# Mutations in a helical minibinder against an Aha1-like domain

An arginine on one of the target's strands lies against both an aromatic ring and acidic side chains of the starting binder, so that packing and charge pairing meet at a single residue. The target is an Activator of Hsp90 ATPase homologue 1/2-like C-terminal domain-containing protein from Paenibacillaceae, possibly represented here by just one domain. The binder has 67 residues. All structures and binding effects are computed, not measured, and may be mistaken.

Target sequence: MVTERITGQTAAAGFQIGVRKTLAATREQLWNWLLSRQGLGHWLGELDELPLESGLRYETEEGVTGEVRVVKLQEQLRLTWQPPGWLAPSTVQIRLLAAAEDKTTLSFHQEKLRDAAARERMKQRWEAAIAAAQAAVTEMNG

Starting binder sequence: QATEPPTSEELNRLFRAGLAMAREFRRQGFDADQIYARVRARLRPYFRDAEDLHFLVAEVLQADADE

Structure prediction before any mutation:
């Protein structure tokens, strides 16, 4: 049966969202911020330290749970992400791509979202996380 | 079939190539599932890990959808 897909939905990924922006920062600066307690609070949840080894699990103070799937230092992080009340985990991936000298594209990708409303809420969350990263980098470079 | 994962620079080139392919397939009238399958097939030789391939292709499709 042929079914129509709506924005951000495919058979392979369910509902998904990608948000990206190129920032005036090195991959090292963004990686260190993303994994700092302050940075984690903006995108992952409140956690002192994210374990950086595939297969390890985490739980944030607000009850988000998940498992680390891929860690490539200063390049890529992939993990499952399930806040309280969700019936199943999503998968979140962060990629840092060198865009130019001293410029890095910070990219969030998330799949296995339940519906379009979740997709829209996650889009807003990742946009806010990128804005926080931008503010932090501006302060570092100041 | 690749024996090593792509470097960061190779990933950038593969992403851009995938995006160009996805835009062309969309112009030809393929839907998102068809575009995914076609781009995945074209990029498969460059990846050893199927999940890494999946995520790159999924990222390509999301970037294409952003216009």
């Amino acid at each position: 049966m042929v079914t129509e897909r709506i924005t951000g939905q495919t058979a392979a990924a369910g509902f998904q969202i990608g948000v990206r922006k190129t920032l005036a920062a090195t991959r090292e600066q963004l990686w260190n911020w993303l994994l700092s307690r302050q940075g984690l609070g903006h995108w992952l949840g409140e956690l002192d330290e994210l374990p950086l080894e595939s297969g390890l699990r985490y739980e944030t103070e607000e009850g988000v749970t998940g498992e680390v799937r891929v860690v490539k230092l200063q390049e890529q992080l992939r993990l499952t992400w399930q806040p309280p009340g969700w019936l199943a985990p999503s998968t979140v991936q962060i990629r840092l791509l060198a865009a130019a000298e001293d410029k890095t594209t910070l990219s969030f990708h998330q799949e296995k979202l339940r519906d379009a409303a979740a997709r829209e809420r996650m889009k807003q969350r990742w946009e806010a996380a990128i804005a926080a990263a931008q503010a932090a980098v501006t302060e570092m470079n100041g | 079939q690749a024996t090593e994962p792509p470097t960061s620079e190779e990933l950038n080139r593969l992403f851009r190539a995938g995006l160009a392919m996805a835009r062309e397939f969309r112009r030809q009238g393929f839907d998102a599932d068809q575009i995914y399958a076609r781009v995945r097939a074209r990029l498969r030789p460059y990846f050893r890990d199927a999940e890494d391939l999946h995520f790159l292709v999924a990222e390509v499709l999301q970037a294409d959808a952003d216009e």

That arginine is the target's Arg78, contacted by Glu51, Asp52 and Phe55 of binder helix 3. The same helix continues across the target's strands through Glu59 and Gln62, while helices 1 and 2 make flanking contacts. Each mutant is made from, and compared with, the working design, meaning the best design up to that point.

## L11M

If L11M is introduced into the binder, binding is predicted to stay about the same. Leu11 in helix 1 only grazes the target's Arg95, and the more flexible methionine does likewise. Elsewhere, binder Asp66 gains a salt bridge with the target's Arg20, while binder Gln62 loses its packing on His109. The working design keeps leucine.

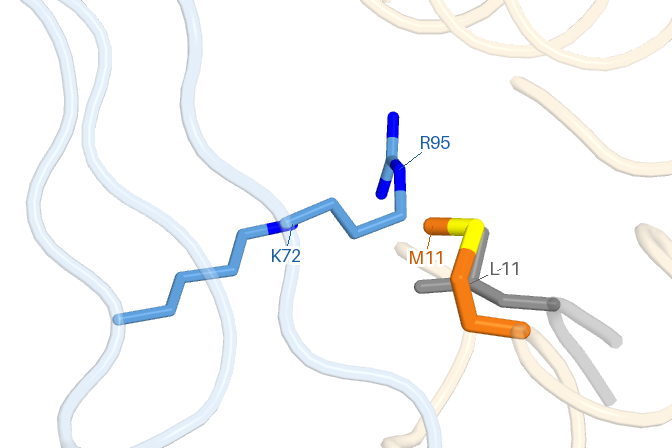
L11M near the target's Lys72 and Arg95, with the old side chain in gray, the new one in orange and target residues in blue. In every panel, a dashed line is a polar contact in that particular model; a bond that most other predictions lack is treated as absent in the text.

## D33S+D52E+A58I

The D33S+D52E+A58I change seems to hurt predicted binding. In helix 2, Ser33 gives up the aspartate's salt bridge to the target's Arg5 and hydrogen bonds to the backbone of Gln9 instead of Ala11. In helix 3, Glu52 keeps the salt bridge to the target's Arg78 but not to Lys72, and Ile58 packs on His109, which alanine hardly reaches. The binder also shifts on the target. No single mutation can be blamed, and none is kept.

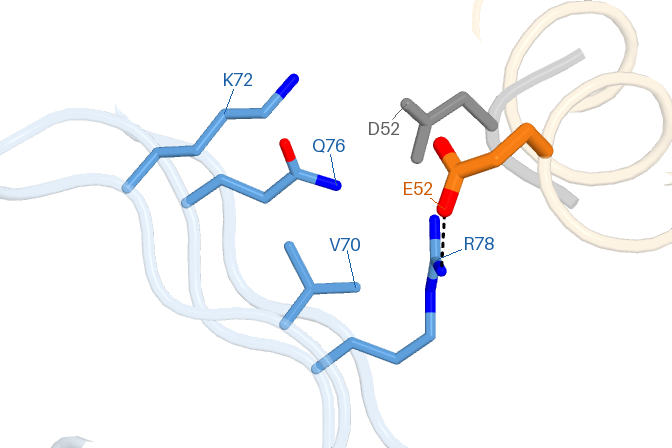
D52E beside the target's Val70, Lys72, Gln76 and Arg78.

## D52Y

In the D52Y variant, predicted recognition of the target is far poorer than in the working design. Binder Asp52 pairs with the target's Lys72 and Arg78, whereas the tyrosine mutant cannot be placed on the target with confidence. A bulky, neutral ring is presumably a poor substitute for a compact carboxylate between positive charges. Aspartate stays.

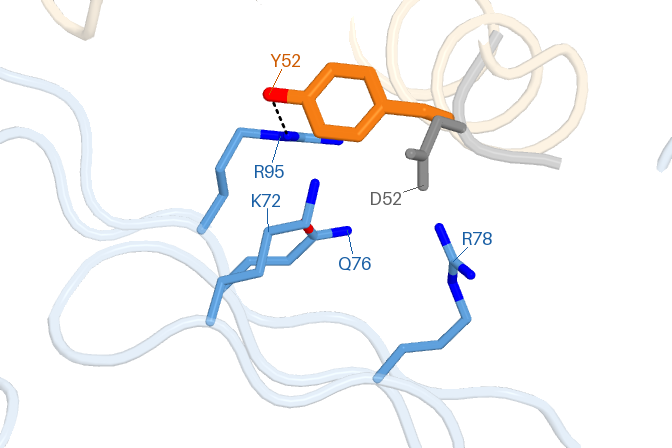
D52Y with the target's Lys72, Gln76, Arg78 and Arg95.

## E59I

E59I is predicted to be strongly unfavorable for binding. Glu59 in helix 3 hydrogen bonds to the target's Gln93, forms a salt bridge with Arg95 and packs on His109. Isoleucine can make neither polar interaction, which may be why no reliable binding arrangement emerges. The mutation is discarded.

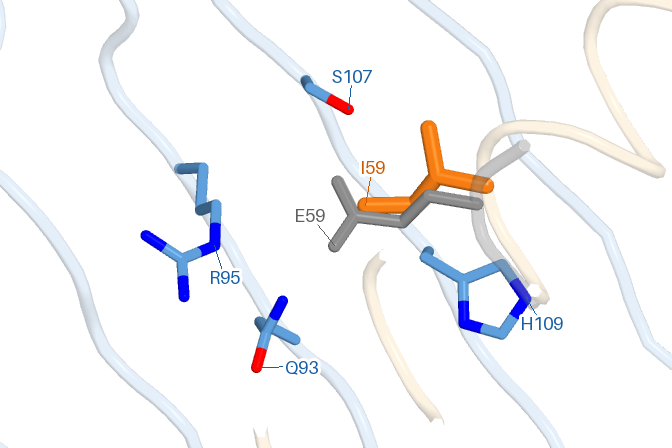
E59I among the target's Gln93, Arg95, Ser107 and His109.

## A32R

A32R is flagged as a possible affinity gain in the model. Ala32 in helix 2 lightly touches the target's Thr10, and arginine makes no persistent target contact. The binder nevertheless moves: its Leu11 and Glu59 now pack on the target's Arg95, and its Ala63 on Arg20, while contacts with the target's Ala11 and Ala12 are lost. Any benefit therefore appears to be indirect. Arg32 enters the working design.

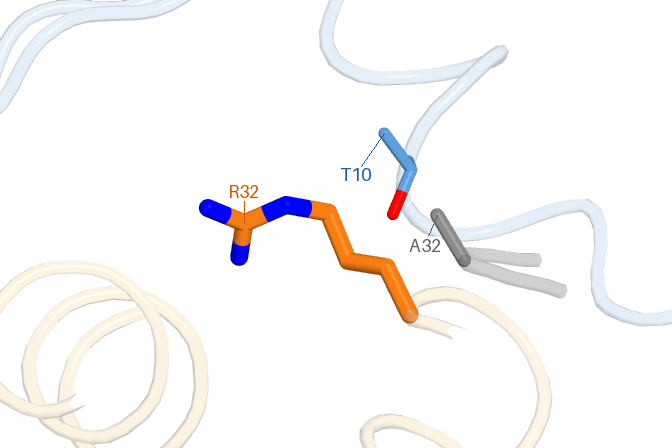
A32R near the target's Thr10.

## E59Q

If E59Q is introduced, binding is expected to weaken sharply. Glutamine still packs on the target's His109, but it loses Gln93 and Arg95 and hydrogen bonds to Ser107 instead, with the binder in a shifted position. Because glutamine is nearly the same size as glutamate, the result points to the negative charge as important. Glu59 is retained.

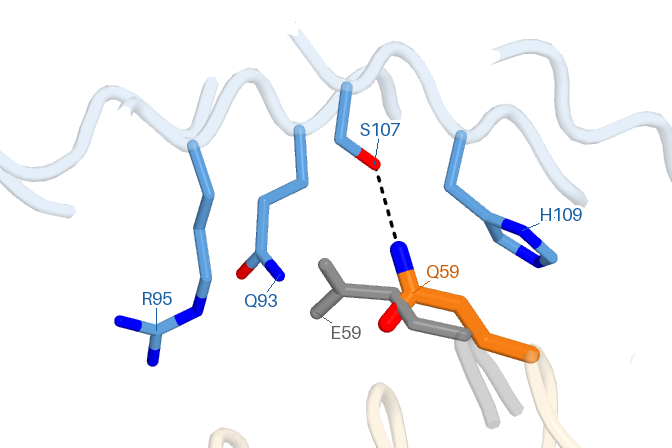
E59Q with the target's Gln93, Arg95, Ser107 and His109.

## L11V

The L11V change seems to help predicted binding. Valine packs on the target's Arg95, as leucine does in the working design. Elsewhere, binder Ser8 gains packing on the target's Glu75, and binder Arg40 on Ile6. A shorter side chain may let helix 1 settle differently, although the contact at position 11 does not itself explain the gain. Val11 is carried forward.

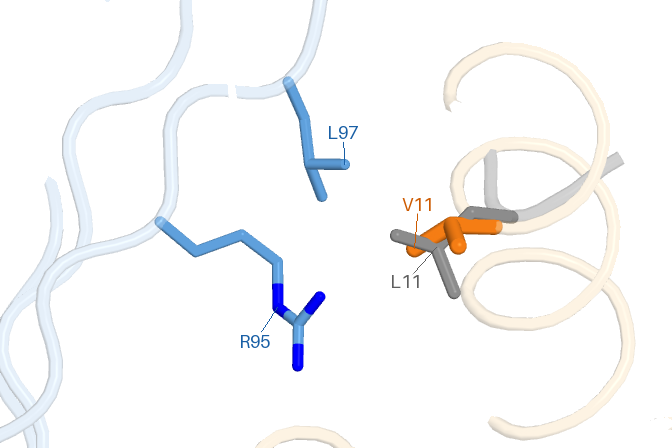
L11V beside the target's Arg95 and Leu97.

## E59D

In the E59D variant, modelled recognition is poorer than in the working design. Aspartate preserves the salt bridge and packing with the target's Arg95, but the contacts with Gln93 and His109 disappear, as does a hydrogen bond from the binder's backbone to Arg20. The penalty is milder than for isoleucine or glutamine, suggesting that charge does part of the job and glutamate's reach does the rest. Glu59 stays.

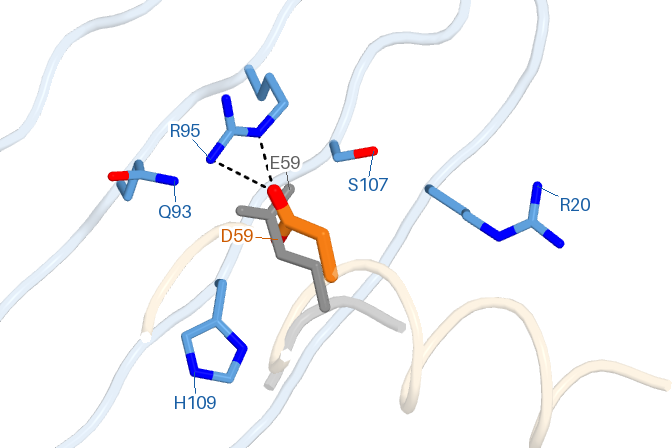
E59D with the target's Arg20, Gln93, Arg95, Ser107 and His109.

## F55Y

F55Y is computed to be unfavorable for binding. Phe55 in helix 3 packs on the target's Arg78, Thr91, Gln93, His109 and Glu111. Tyrosine adds a hydrogen bond to Glu111 but loses the packing on Thr91. The hydroxyl may disturb the seating of the ring by more than the new bond repays, and the mutation is not kept.

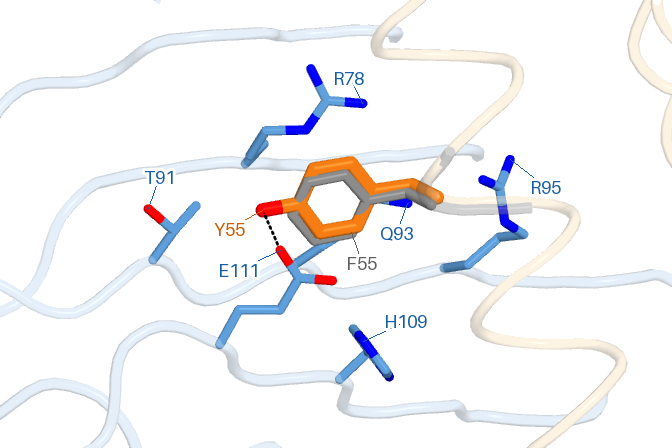
F55Y against the target's Arg78, Thr91, Gln93, Arg95, His109 and Glu111.

## R32Q

R32Q is flagged as a possible loss of predicted affinity. Neither arginine nor glutamine at this helix 2 position holds a stable contact with the target, so contacts do not account for the difference. The working design keeps Arg32.

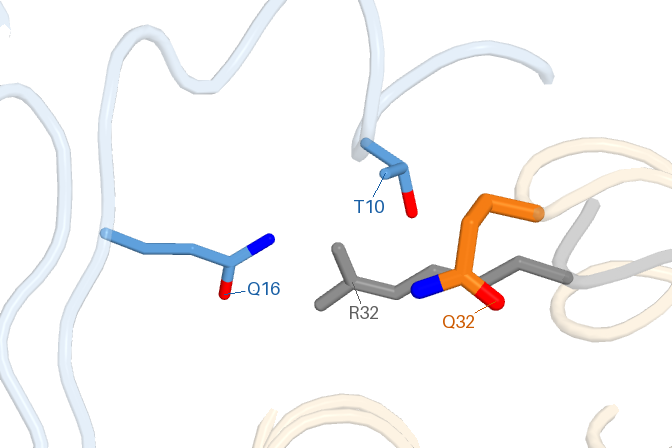
R32Q near the target's Thr10 and Gln16.

## P5D+S8P+N12D

If P5D+S8P+N12D is introduced, binding is predicted to improve. In the binder's N-terminal loop, Asp5 forms a salt bridge with the target's Lys72, which proline only brushes. In helix 1, Pro8 packs on the target's Glu75 as serine does. Asp12 keeps the asparagine's hydrogen bond to the backbone of the target's Ala98, packs on Ala98 instead of Leu97, and adds a salt bridge with Arg27.

Packing on the target's Arg95 also passes from binder Val11 to Leu56. The new carboxylates plausibly suit this basic surface, but this mutant alone cannot apportion the credit. All three mutations join the working design.

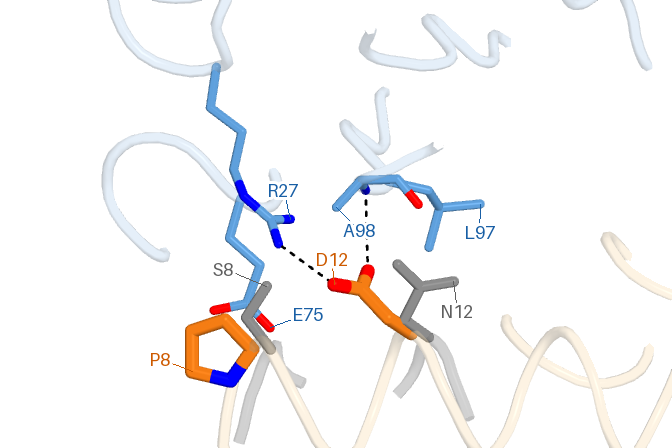
N12D and S8P with the target's Arg27, Glu75, Leu97 and Ala98.

## L56T

The L56T change seems to hurt binding in the model. Leu56 in helix 3 packs on the target's Arg95, and threonine replaces that packing with a hydrogen bond. An arginine offers a hydrocarbon stem as well as a charged tip, and nonpolar contact may be worth more here. Threonine is also less suited to a helix. Leucine is kept.

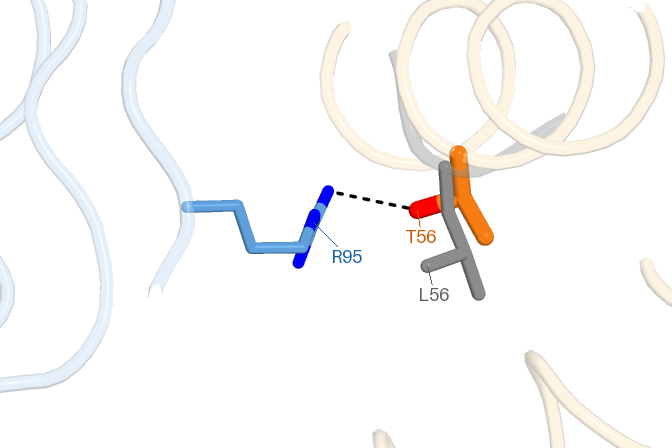
L56T beside the target's Arg95.

## P8S

In the P8S variant, predicted recognition is about equal to that of the working design. The restored serine packs on the target's Glu75, like proline, and adds a hydrogen bond to Arg27. Proline thus appears to contribute little to the gain from P5D+S8P+N12D. With no clear advantage to reverting, Pro8 remains.

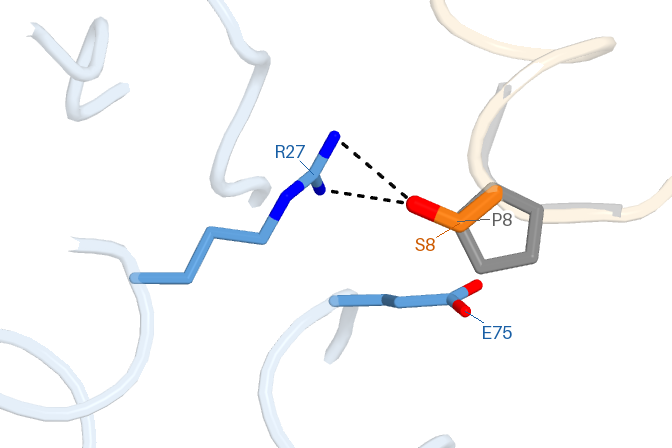
P8S with the target's Arg27 and Glu75.

## F55L

F55L is predicted to be highly unfavorable for binding. Leucine still packs on the target's Arg78 and Gln93 but no longer on Thr91, His109 or Glu111, and neighboring binder His54 loses its packing on Glu111. Together with the tyrosine result, this suggests that the site suits a broad, flat ring without a polar tip. Phe55 is retained.

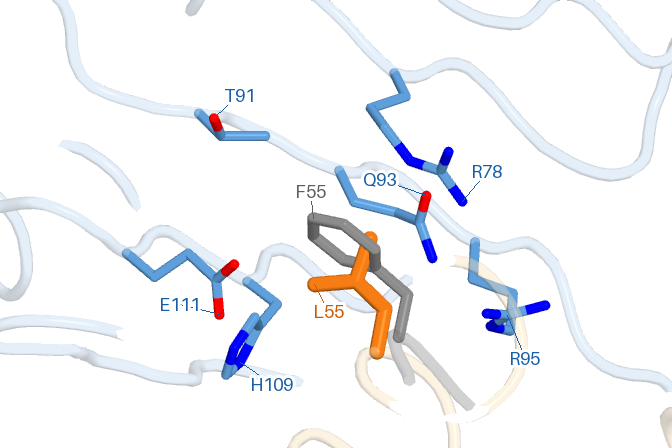
F55L against the target's Arg78, Thr91, Gln93, Arg95, His109 and Glu111.

## A58L

A58L is flagged as a possible large loss of computed affinity. Ala58 in helix 3 sits in faint contact with the target's Gln16, His109 and Glu111. With leucine, the binder's backbone hydrogen bonds to His109, but binder Gln62 loses its bond to the backbone of Gly18, and binder Asp12 stops packing on Ala98. The extra bulk may unseat the helix. Alanine stays.

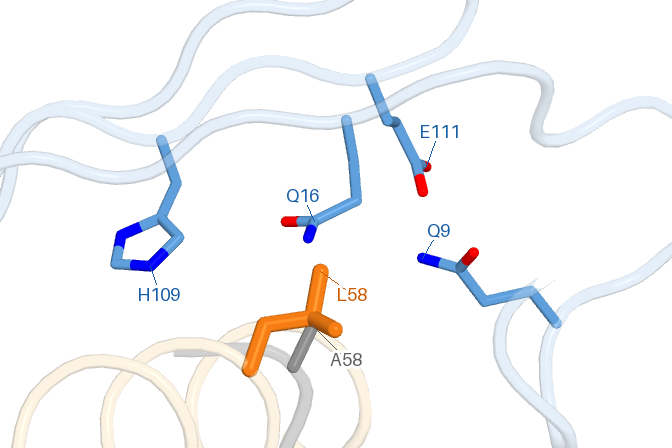
A58L near the target's Gln9, Gln16, His109 and Glu111.

## A58I

If A58I is introduced on its own, binding is expected to weaken greatly. Isoleucine packs on the target's His109, and binder Glu59 gains contacts with Arg20 and Leu97. However, binder Asp5 loses the target's Lys72, and binder Asp12 loses Ala98. As with leucine, a larger residue seems to disturb distant contacts, and it may also have contributed to the decline with D33S+D52E+A58I. The mutation is dropped.

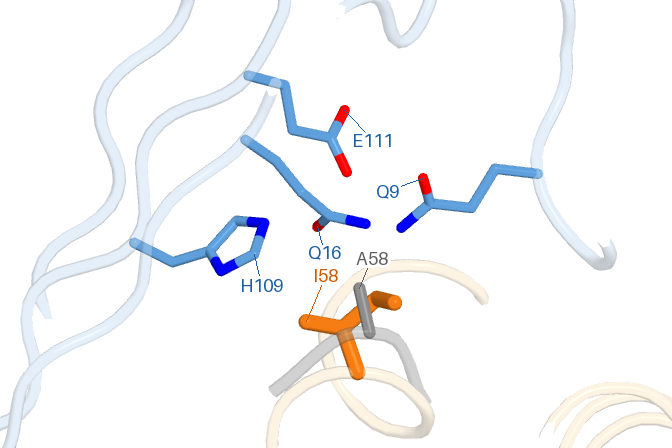
A58I near the target's Gln9, Gln16, His109 and Glu111.

## D52L

The D52L change seems to hurt predicted binding severely. Leucine resembles aspartate in shape but cannot form its salt bridges with the target's Lys72 and Arg78, and the mutant has no dependable placement on the target. Lost charge, more than the bulk of a ring, is therefore the likely common cause here and in D52Y. Asp52 is kept.

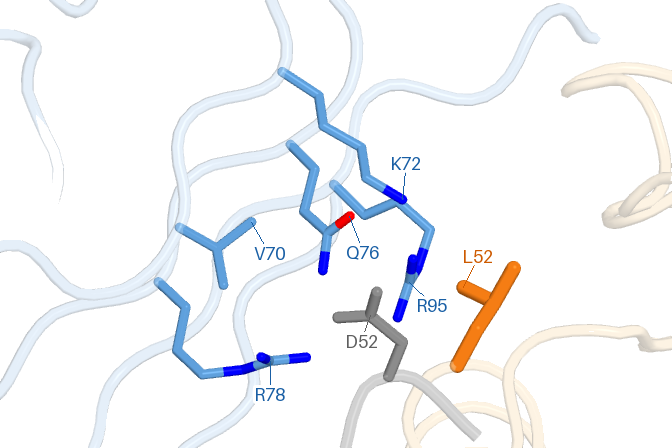
D52L with the target's Val70, Lys72, Gln76, Arg78 and Arg95.

## D12Y+D52Q+Q62H

In the D12Y+D52Q+Q62H variant, modelled recognition is much poorer than in the working design. Tyr12 packs on the target's Ala98 and Ala99 but forfeits the Arg27 salt bridge and the backbone hydrogen bond. Gln52 exchanges its salt bridges for a hydrogen bond to the target's Gln76. His62 packs on the target's Gln16, Ile17 and Gly18 without glutamine's bond to the Gly18 backbone. The loss fits the other neutral substitutions at position 52, but the effects cannot be separated. None is adopted.

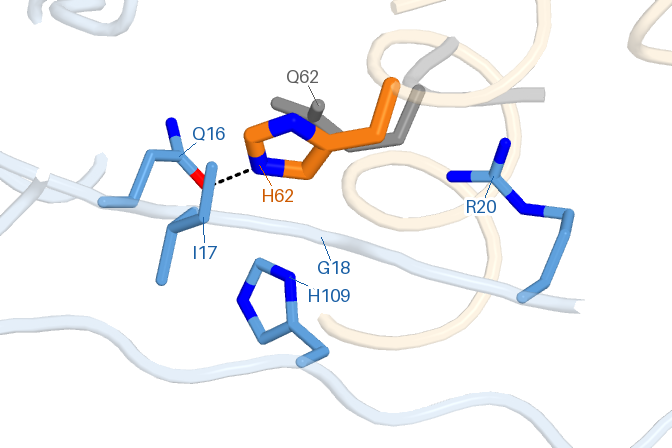
Q62H beside the target's Gln16, Ile17, Gly18, Arg20 and His109.

## D12N

D12N is predicted to be unfavorable for binding. Asparagine keeps the hydrogen bond to the backbone of the target's Ala98 but loses the packing there and the salt bridge with Arg27. Binder His54, Leu56 and Gln62 also lose contacts. This reversion isolates position 12 and supports a contribution from Asp12, probably through its charge, to the earlier combined gain. Aspartate stays.

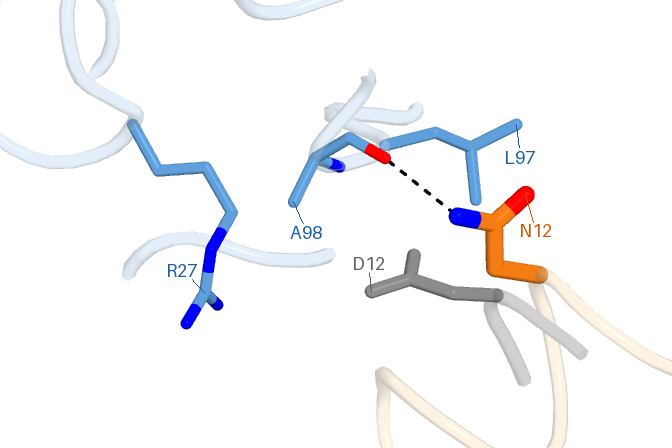
D12N with the target's Arg27, Leu97 and Ala98.

## The final design

The best design overall carries P5D+S8P+L11V+N12D+A32R. It is predicted to bind far better than the starting design, and its interface is modelled with confidence.

Final binder sequence: QATEDPTPEEVDRLFRAGLAMAREFRRQGFDRDQIYARVRARLRPYFRDAEDLHFLVAEVLQADADE

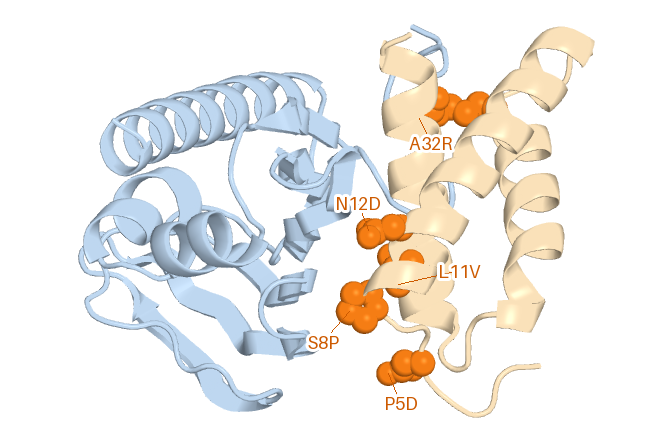
The final complex, with the target in pale blue, the binder in pale orange and side chains that differ from the start as orange spheres.

## What the target wants from a binder

The predictions favor a helix laid across the target's strands, with phenylalanine at binder position 55 against Arg78, Thr91, Gln93, His109 and Glu111. Carboxylates belong on either side of that ring: aspartate at 52 for the target's Lys72 and Arg78, and glutamate at 59, long enough to engage both Arg95 and Gln93. Position 56 does better with leucine than threonine against the target's Arg95, and position 58 does best with a small alanine.

On helix 1, the predictions favor aspartate at 12, facing the target's Arg27 and Ala98, and valine at 11, while position 8 accepts proline or serine. Arginine is preferred at 32 for reasons the contacts leave unclear. Binder Asp5, Glu51 and Asp66 add salt bridges to the target's Lys72, Arg78 and Arg20, respectively, though their individual value is untested.

The changes to avoid, as modelled, are neutralizing binder positions 12, 52 or 59, shortening Glu59, enlarging Ala58, and replacing Phe55 with leucine or tyrosine. A new hydrogen bond is unlikely to compensate when it displaces a salt bridge or close packing at this site.